The starting design is a 90-residue minibinder that sits against a largely helical surface of its target, a tail assembly chaperone from Bacillaceae. Every structure and binding outcome described here comes from prediction, and nothing has been measured.

The target sequence, which may be one domain of the protein, is: MTKLEKMPMFEVQGNEYELQINFKSVKYLNSLYDGGALQLLGKVITGDLDTFVHIAHAALFHTEKNFALKTIESEIEKQFMEGKLDLNFVMNTANDIISNSFFYKQTMEKMLSTDPRLKAQLDLLLK

The starting binder sequence is: MSKKEKQEALRKKSKKIFKKFVKLLKKNGGKYLQEFLEFLADVLGNHKEDKEFLKEVAEELIKLIKEVKFTPQEKKRAKSMLILIKAAIV

In silico complex, binder last:
């Protein structure tokens, strides 16, 4: 199997969409909880389904389809009941969202400028 | 209690719990990773303005990823958490 970059995808109403966190996503997530978007992203990598609904919703803002939160919640519930979506899917999708996000890109650039030793250690671990 | 005193008390409590998790992970591998990541998610929320503590947590998490024999999936989860903690520092 060749090395393929995995894109986090999610099906809504029969169509597949990329899941991407942008600034609008971060603003929305920050408005939900005192701990902010980073706490929610941390929760979703542990498989928290309630948090995944909000992350998936926010991660679809870039499509400009304006899916309602209730629509995304219903889609997730349906796919769970059908066995199409499970906890492994949630955790893997969350990991891919985080690793492909502008948080990751900004963090890597800032690490190089502020803590080169930490950046080198992180690069080694991520390979 | 003053804001500074509340922050110091919270840091002390979180650091104690963090050190216990480090010991558990070194002894047991990824068995307690789920609970550890849940704790770290709380650290991201409760300590978002405590850059010094978050930096200490990030540095120790890197050492754990190197020292503990995590499965590939466990490593990916720990690395994702590390990315989030670094984002909170910046």
């Amino acid at each position: 199997m060749t090395k393929l970059e995995k894109m986090p995808m999610f099906e809504v109403q029969g169509n597949e969409y990329e899941l991407q966190i942008n600034f609008k996503s971060v603003k929305y997530l920050n408005s939900l909880y005192d701990g902010g978007a980073l706490q929610l992203l941390g929760k979703v990598i542990t498989g928290d389904l309630d948090t995944f609904v909000h992350i998936a919703h926010a991660a679809l803002f870039h499509t400009e389809k304006n899916f309602a939160l209730k629509t995304i919640e219903s889609e997730i519930e349906k796919q769970f009941m059908e066995g199409k979506l499970d906890l492994n899917f949630v955790m893997n999708t969350a990991n891919d969202i985080i690793s492909n996000s502008f948080f990751y890109k900004q963090t890597m650039e800032k690490m190089l400028s502020t803590d080169p030793r930490l950046k080198a250690q992180l690069d080694l671990l991520l390979k | 209690m003053s804001k500074k005193e509340k922050q110091e008390a919270l840091r002390k409590k979180s650091k104690k719990i963090f050190k216990k998790f480090v010991k558990l992970l070194k002894k047991n591998g990824g068995k307690y990773l789920q609970e550890f990541l849940e704790f770290l998610a709380d650290v991201l929320g409760n300590h978002k303005e405590d850059k010094e503590f978050l930096k200490e947590v990030a540095e120790e998490l890197i050492k754990l990823i190197k020292e503990v024999k995590f499965t590939p999936q466990e490593k990916k989860r720990a690395k994702s958490m590390l990315i989030l903690i670094k984002a909170a520092i910046v």

Binder helix 4 supplies most of the interface. Its Ser80, Met81, Ile83 and Leu84 cover a mostly nonpolar patch that includes target Leu41, Ile45, Ile98 and Tyr104, and Ser80 also hydrogen-bonds to target Asn95. On binder helix 2, Ala41 lies against target Gly42 and Lys43, while Gln34 reaches target Thr46. From binder helix 3, Ile62 and Lys66 meet target Leu125. Each mutation is made in the binder and judged against the reference, the best design up to that point.

## Design 1: Ile65→Val

Ile65→Val leaves predicted binding essentially unchanged. The isoleucine, on helix 3, only grazes target Leu125, and the valine settles against that same residue despite being a carbon smaller. Either branched, nonpolar side chain appears adequate here, and the starting design remains the reference.

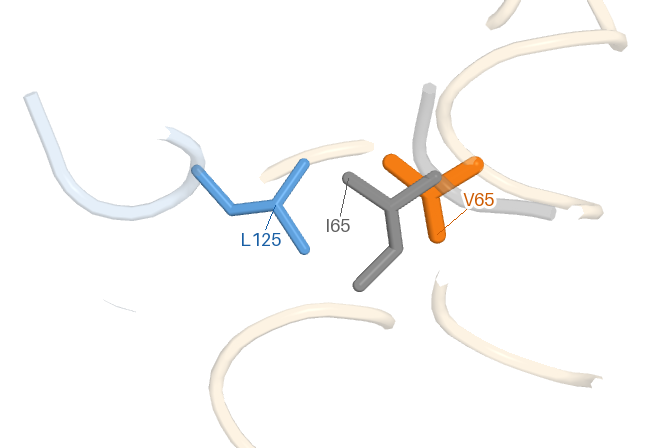
Ile65→Val beside target Leu125, with the old side chain in gray, the new one in orange and the target in blue. Dashes in these pictures mark polar contacts in a single prediction; some don't hold up in repeat predictions, and the text doesn't count them.

## Design 2: Leu44→Ala

With Leu44→Ala, predicted binding is greatly reduced. Leu44, on helix 2, makes only glancing contact with target Gly35, Leu38 and Gln39, yet the alanine variant cannot be placed reliably on the target. Such light contacts do not explain the loss; the leucine, which is retained, may also support the binder's own fold.

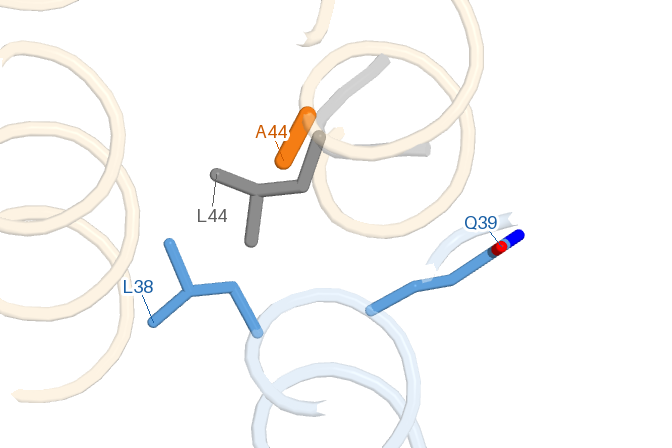
Leu44→Ala near target Leu38 and Gln39, with the variant superimposed on the earlier design's pose.

## Design 3: Gly45→Lys

Predicted binding is reduced by Gly45→Lys. The glycine, on helix 2, just reaches target Gly35 and Gln39, whereas the lysine variant has no well-defined binding mode. A long, charged side chain may be hard to accommodate where the two proteins approach, and glycine stays.

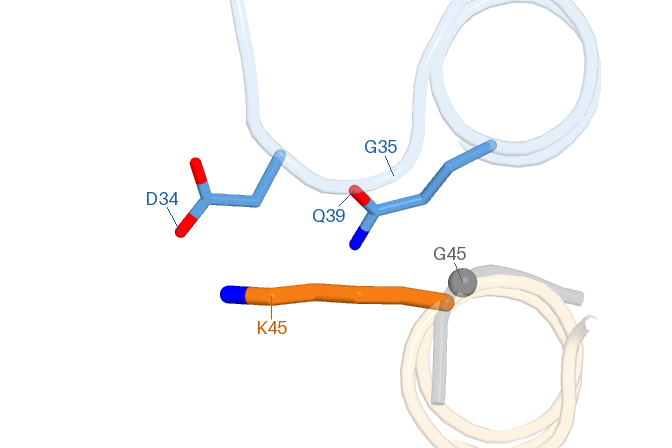
Gly45→Lys alongside target Asp34, Gly35 and Gln39.

## Design 4: Ala41→Val

Ala41→Val improves predicted binding and gives a new reference. Valine keeps the alanine's contacts with target Gly42 and Lys43 and adds both packing and a backbone hydrogen bond with target Gln39, although binder Met81 loses touch with Gly42. Glycine leaves a shallow hollow on a helix surface, and the two extra methyl groups plausibly fill this one more completely.

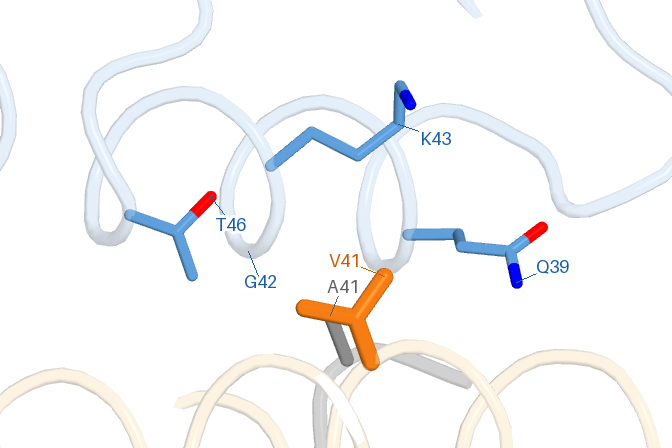
Ala41→Val facing target Gln39, Gly42, Lys43 and Thr46.

## Design 5: Ser80→Asn

Ser80→Asn sharply reduces predicted binding and is set aside. The serine, on helix 4, fits among target Ile45, Asn95 and Ile98 and hydrogen-bonds to Asn95. Asparagine can also form hydrogen bonds, but this variant yields no dependable complex. With its present neighbours, the position may not accommodate the larger amide.

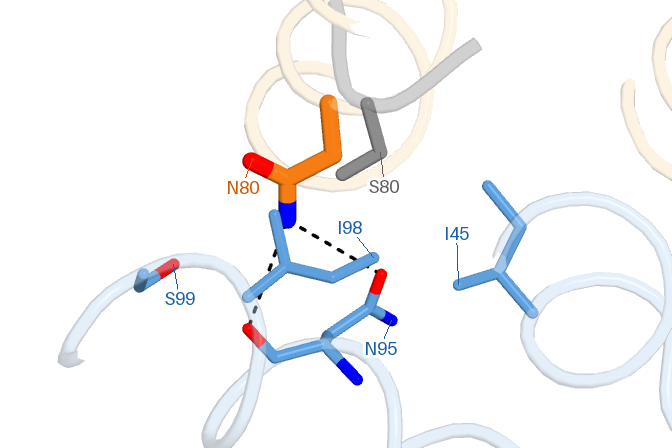
Ser80→Asn among target Ile45, Asn95, Ile98 and Ser99.

## Design 6: Val41→Gln

After Val41→Gln, predicted binding is much reduced. Valine sits against target Gln39, Gly42 and Lys43, while glutamine leaves the binder's placement uncertain. A longer, polar side chain probably suits the shallow surface over Gly42 poorly, since its amide would need both room and hydrogen-bond partners. The reference keeps Val41.

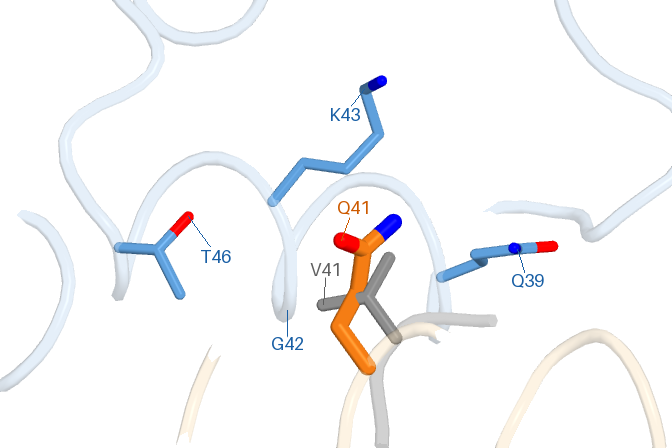
Val41→Gln opposite target Gln39, Gly42, Lys43 and Thr46.

## Design 7: Lys66→Leu

Predicted binding is improved by Lys66→Leu, which joins Val41 in the reference. Both side chains at this helix 3 position rest on target Leu125, so no new partner accounts for the gain. The likely difference is chemical: leucine offers the target leucine a wholly nonpolar surface without bringing a charge alongside it.

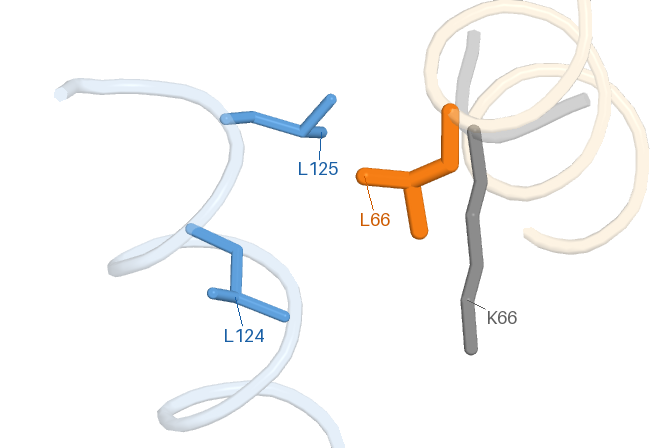
Lys66→Leu next to target Leu124 and Leu125.

## Design 8: Met81→Phe and Ile83→Phe

Together, Met81→Phe and Ile83→Phe greatly reduce predicted binding, and neither is kept. In the reference, these helix 4 residues meet the target at Ile45 and at Ile98 and Tyr104, respectively. No convincing complex emerges with the phenylalanines. Rigid rings may crowd this closely fitted surface, though the loss cannot be assigned to either mutation alone.

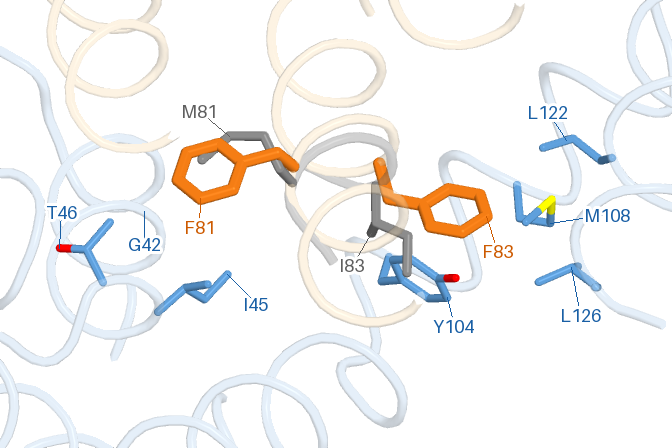
Met81→Phe and Ile83→Phe with target Gly42, Ile45, Thr46, Tyr104, Met108, Leu122 and Leu126.

## Design 9: Arg77→Asn and Leu84→Tyr

Combining Arg77→Asn with Leu84→Tyr leaves predicted binding severely reduced, so the reference stands. On helix 4, Arg77 hydrogen-bonds to the backbone of target Ile45, and Leu84 nestles against target Leu41 and Ile98. The variant has no reliable orientation. Asparagine may be too short for that bond, or tyrosine too large and polar for the hydrophobic site, but the effects are not separated.

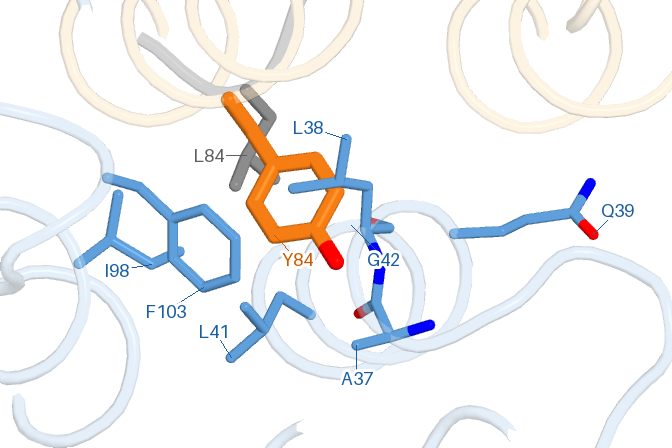
Leu84→Tyr near target Leu38, Leu41, Ile98 and Phe103, with the variant overlaid on the earlier design's pose.

## Design 10: Gly45→Ile

Gly45→Ile strongly reduces predicted binding and is discarded. Glycine lightly brushes target Gln39, and with isoleucine the binder no longer docks in a clear position. Since a charged and a nonpolar replacement both fare poorly, lack of space is a likelier cause than polarity.

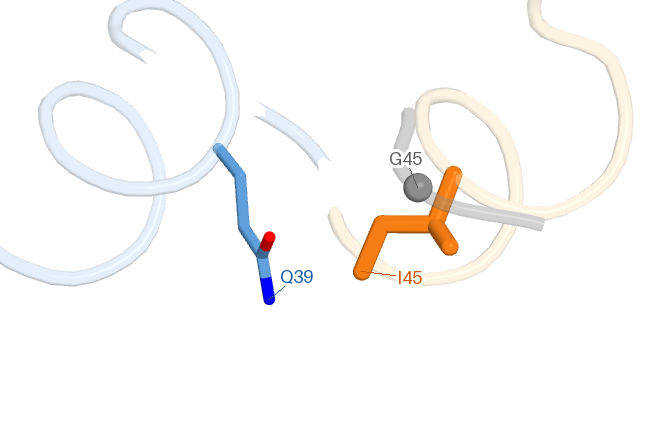
Gly45→Ile beside target Gln39.

## Design 11: Ile62→Val

Predicted binding is about the same with Ile62→Val. The isoleucine, on helix 3, contacts target Gln121 and Leu125, whereas the valine meets target Leu118. One packing arrangement seems to substitute for the other with little net effect, and Ile62 remains in the reference.

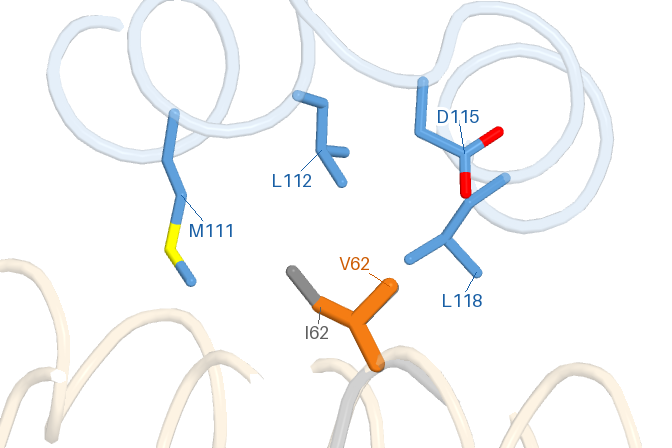
Ile62→Val near target Met111, Leu112, Asp115 and Leu118, with the old binder superimposed on the new pose.

## Design 12: Val41→Ala

The reversion Val41→Ala reduces predicted binding. Alanine still touches target Gly42 and Lys43, but gives up the packing and backbone hydrogen bond with target Gln39. Binder Met81 regains its contact with Gly42, apparently without compensating. This mirrors design 4 and supports keeping valine, now with Leu66 present.

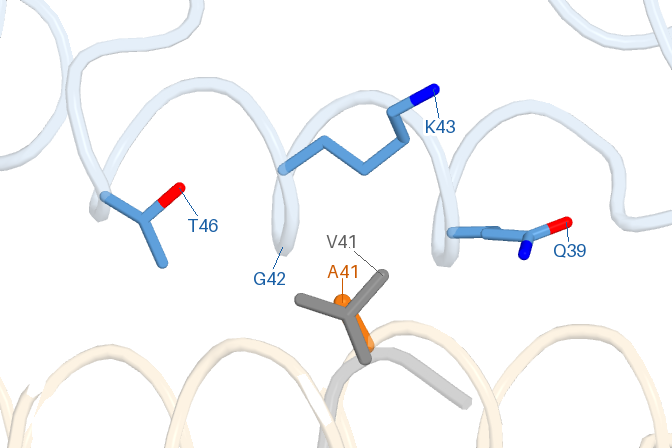
Val41→Ala against target Gln39, Gly42, Lys43 and Thr46.

## Design 13: Ile83→Tyr

With Ile83→Tyr, predicted binding is greatly reduced. Tyrosine retains target Tyr104 as a partner and reaches target Met108 and Leu122, but both it and binder Ser80 lose target Ile98. Elsewhere, binder Glu59 gains a salt bridge to target Arg117, and binder Leu84 meets target Ile45. The ring may disturb the close fit around Ile98 by more than these additions repay, and isoleucine is retained.

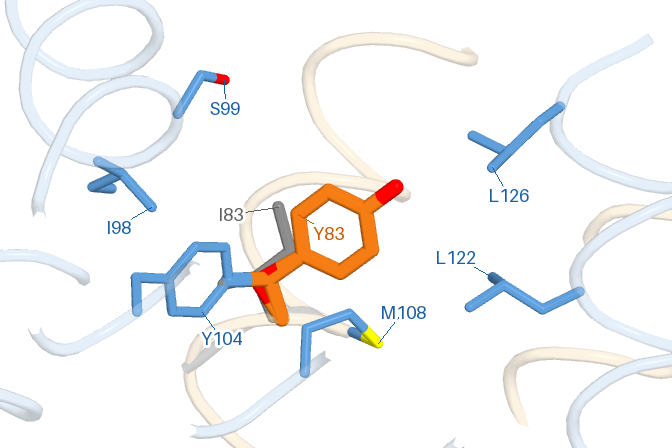
Ile83→Tyr among target Ile98, Tyr104, Met108 and Leu122.

## Design 14: Gln34→Ala

Gln34→Ala reduces predicted binding and is not carried forward. Glutamine lies against target Thr46 and hydrogen-bonds to its backbone, while alanine makes no lasting contact with the target. Helix 4 contacts also shift, with binder Ile83 gaining target Phe103 and binder Lys86 trading target Met108 for Thr107. The simplest reading is that helix 2 loses a useful anchor.

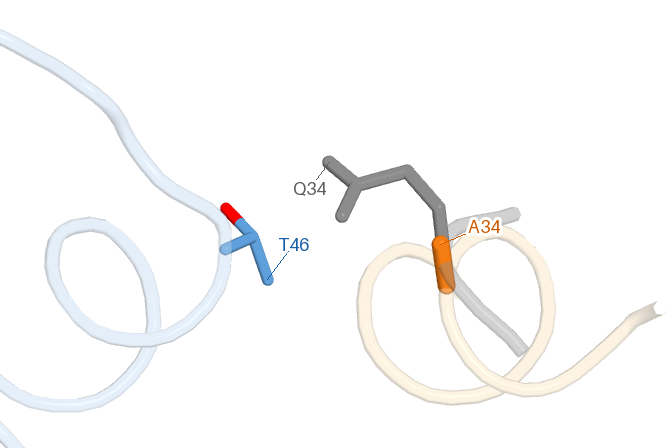
Gln34→Ala next to target Thr46.

## Design 15: Leu44→Pro

Predicted binding is heavily reduced by Leu44→Pro. The leucine only skims target Leu38 and Gln39, but the variant lacks a trustworthy bound arrangement. Proline cannot donate a backbone hydrogen bond and may distort helix 2. Because alanine also fares badly, losing the leucine's bulk may matter in itself, and Leu44 stays.

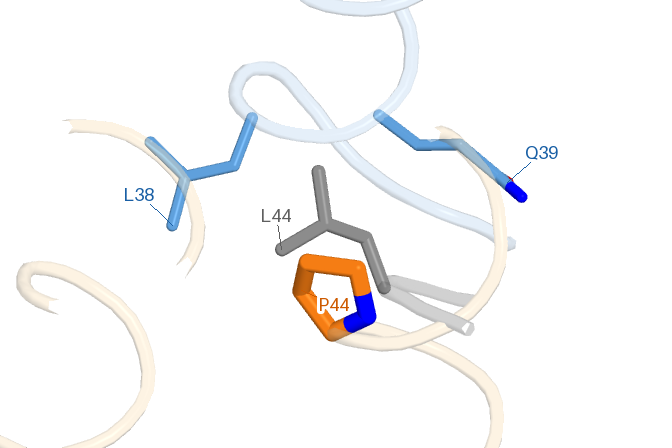
Leu44→Pro near target Leu38 and Gln39, with the variant placed on the earlier design's pose.

## Design 16: Val41→Trp and Ser80→Ile

The pair Val41→Trp and Ser80→Ile sharply reduces predicted binding, and both are dropped. The binder's position on the target becomes unclear. Tryptophan probably exceeds the space valine occupies over target Gly42, and the isoleucine side chain cannot replace serine's hydrogen bond to target Asn95. Either or both could be responsible.

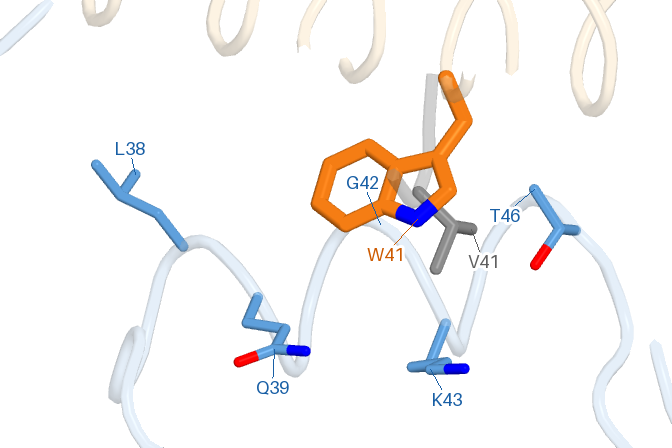
Val41→Trp with target Leu38, Gln39, Gly42, Lys43 and Thr46.

## Design 17: Lys86→Leu

Lys86→Leu improves predicted binding and enters the reference. Near the end of helix 4, lysine contacts target Met108, whereas leucine lies against target Met111 and Leu122, nonpolar partners that should favor an uncharged side chain. Binder Lys55 also gains a salt bridge to target Asp115 and contact with Leu118, and binder Arg77 reaches target Met91. Against this, binder Lys76 loses its salt bridge to target Asp96 and binder Ser80 parts from target Ile98, so the gain may reflect a wider resettling.

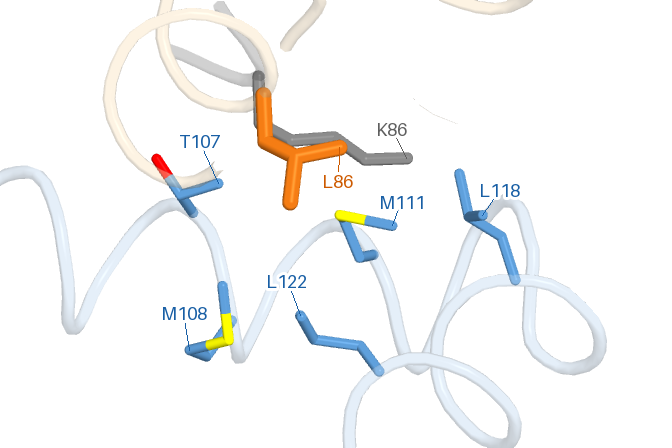
Lys86→Leu among target Thr107, Met108, Met111, Leu118 and Leu122.

## Design 18: Arg77→Met and Ser80→Asn

With Arg77→Met and Ser80→Asn together, predicted binding is improved, and both are adopted. Methionine gives up arginine's hydrogen bond to the target Ile45 backbone, but keeps the packing against Ile45 and Met91 and adds target Thr46. Asn80 hydrogen-bonds to both the side chain and backbone of target Asn95 and touches target Ile45 and Ile98. At target Thr46, binder Leu37 comes into contact as Glu38 withdraws and Gln34 loses its hydrogen bond. Binder Glu59 gains polar links to target Arg117 and Gln121.

Ser80→Asn alone is strongly unfavorable in design 5, so its effect appears to depend on context. Methionine, one helical turn away, may let the amide fit, but Leu66 and Leu86 have also arrived since then, and Arg77→Met is never tested alone.

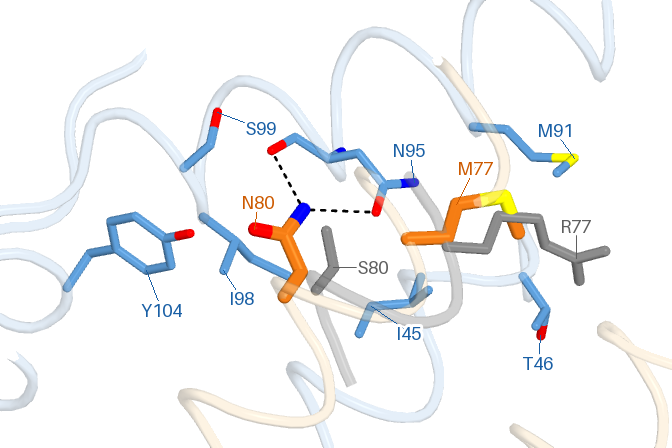
Arg77→Met and Ser80→Asn with target Ile45, Thr46, Met91, Asn95 and Ile98.

## The final design and the target's preferences

Design 18 is the best overall, with predicted binding greatly improved over the start and a confidently modelled interface. It carries Ala41→Val, Lys66→Leu, Arg77→Met, Ser80→Asn and Lys86→Leu.

Its sequence is: MSKKEKQEALRKKSKKIFKKFVKLLKKNGGKYLQEFLEFLVDVLGNHKEDKEFLKEVAEELIKLILEVKFTPQEKKMAKNMLILILAAIV

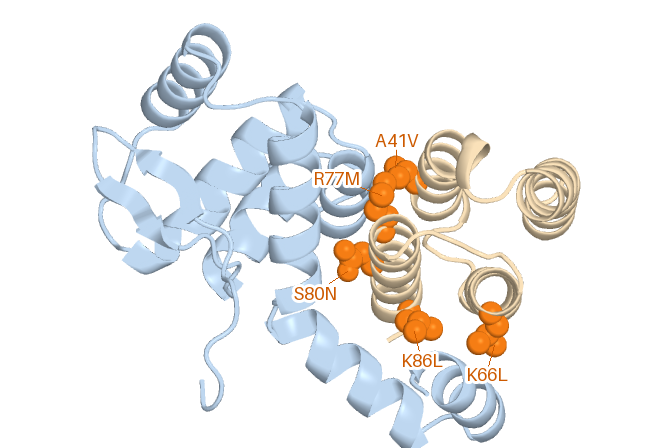
The whole final complex, with the target in pale blue, the binder in pale orange and the side chains that differ from the start as orange spheres.

The predictions favor a binder that covers the target's nonpolar surface with moderately sized aliphatic side chains. On helix 4, these are Ile83 against target Tyr104, Leu84 against target Leu41 and Leu86 against target Met111 and Leu122, with Met81 over target Ile45. Helix 2 does best with a compact valine at 41 over target Gly42. On helix 3, leucine is preferred to lysine at 66, facing target Leu125, while 62 and 65 each accept isoleucine or valine.

Polar side chains are favored where they have a partner: Gln34 beside target Thr46, and a hydrogen-bonding residue at 80 for target Asn95, either serine or, in the final setting with Met77, asparagine. Binder Lys55, Glu59 and Lys76 add modelled salt bridges whose individual value is untested.

The predictions argue against enlarging binder Gly45, replacing Leu44 with alanine or proline, and placing glutamine at 41. Every design that introduces an aromatic ring, at 41, 81, 83 or 84, has much reduced predicted binding, although only Ile83→Tyr shows this in isolation.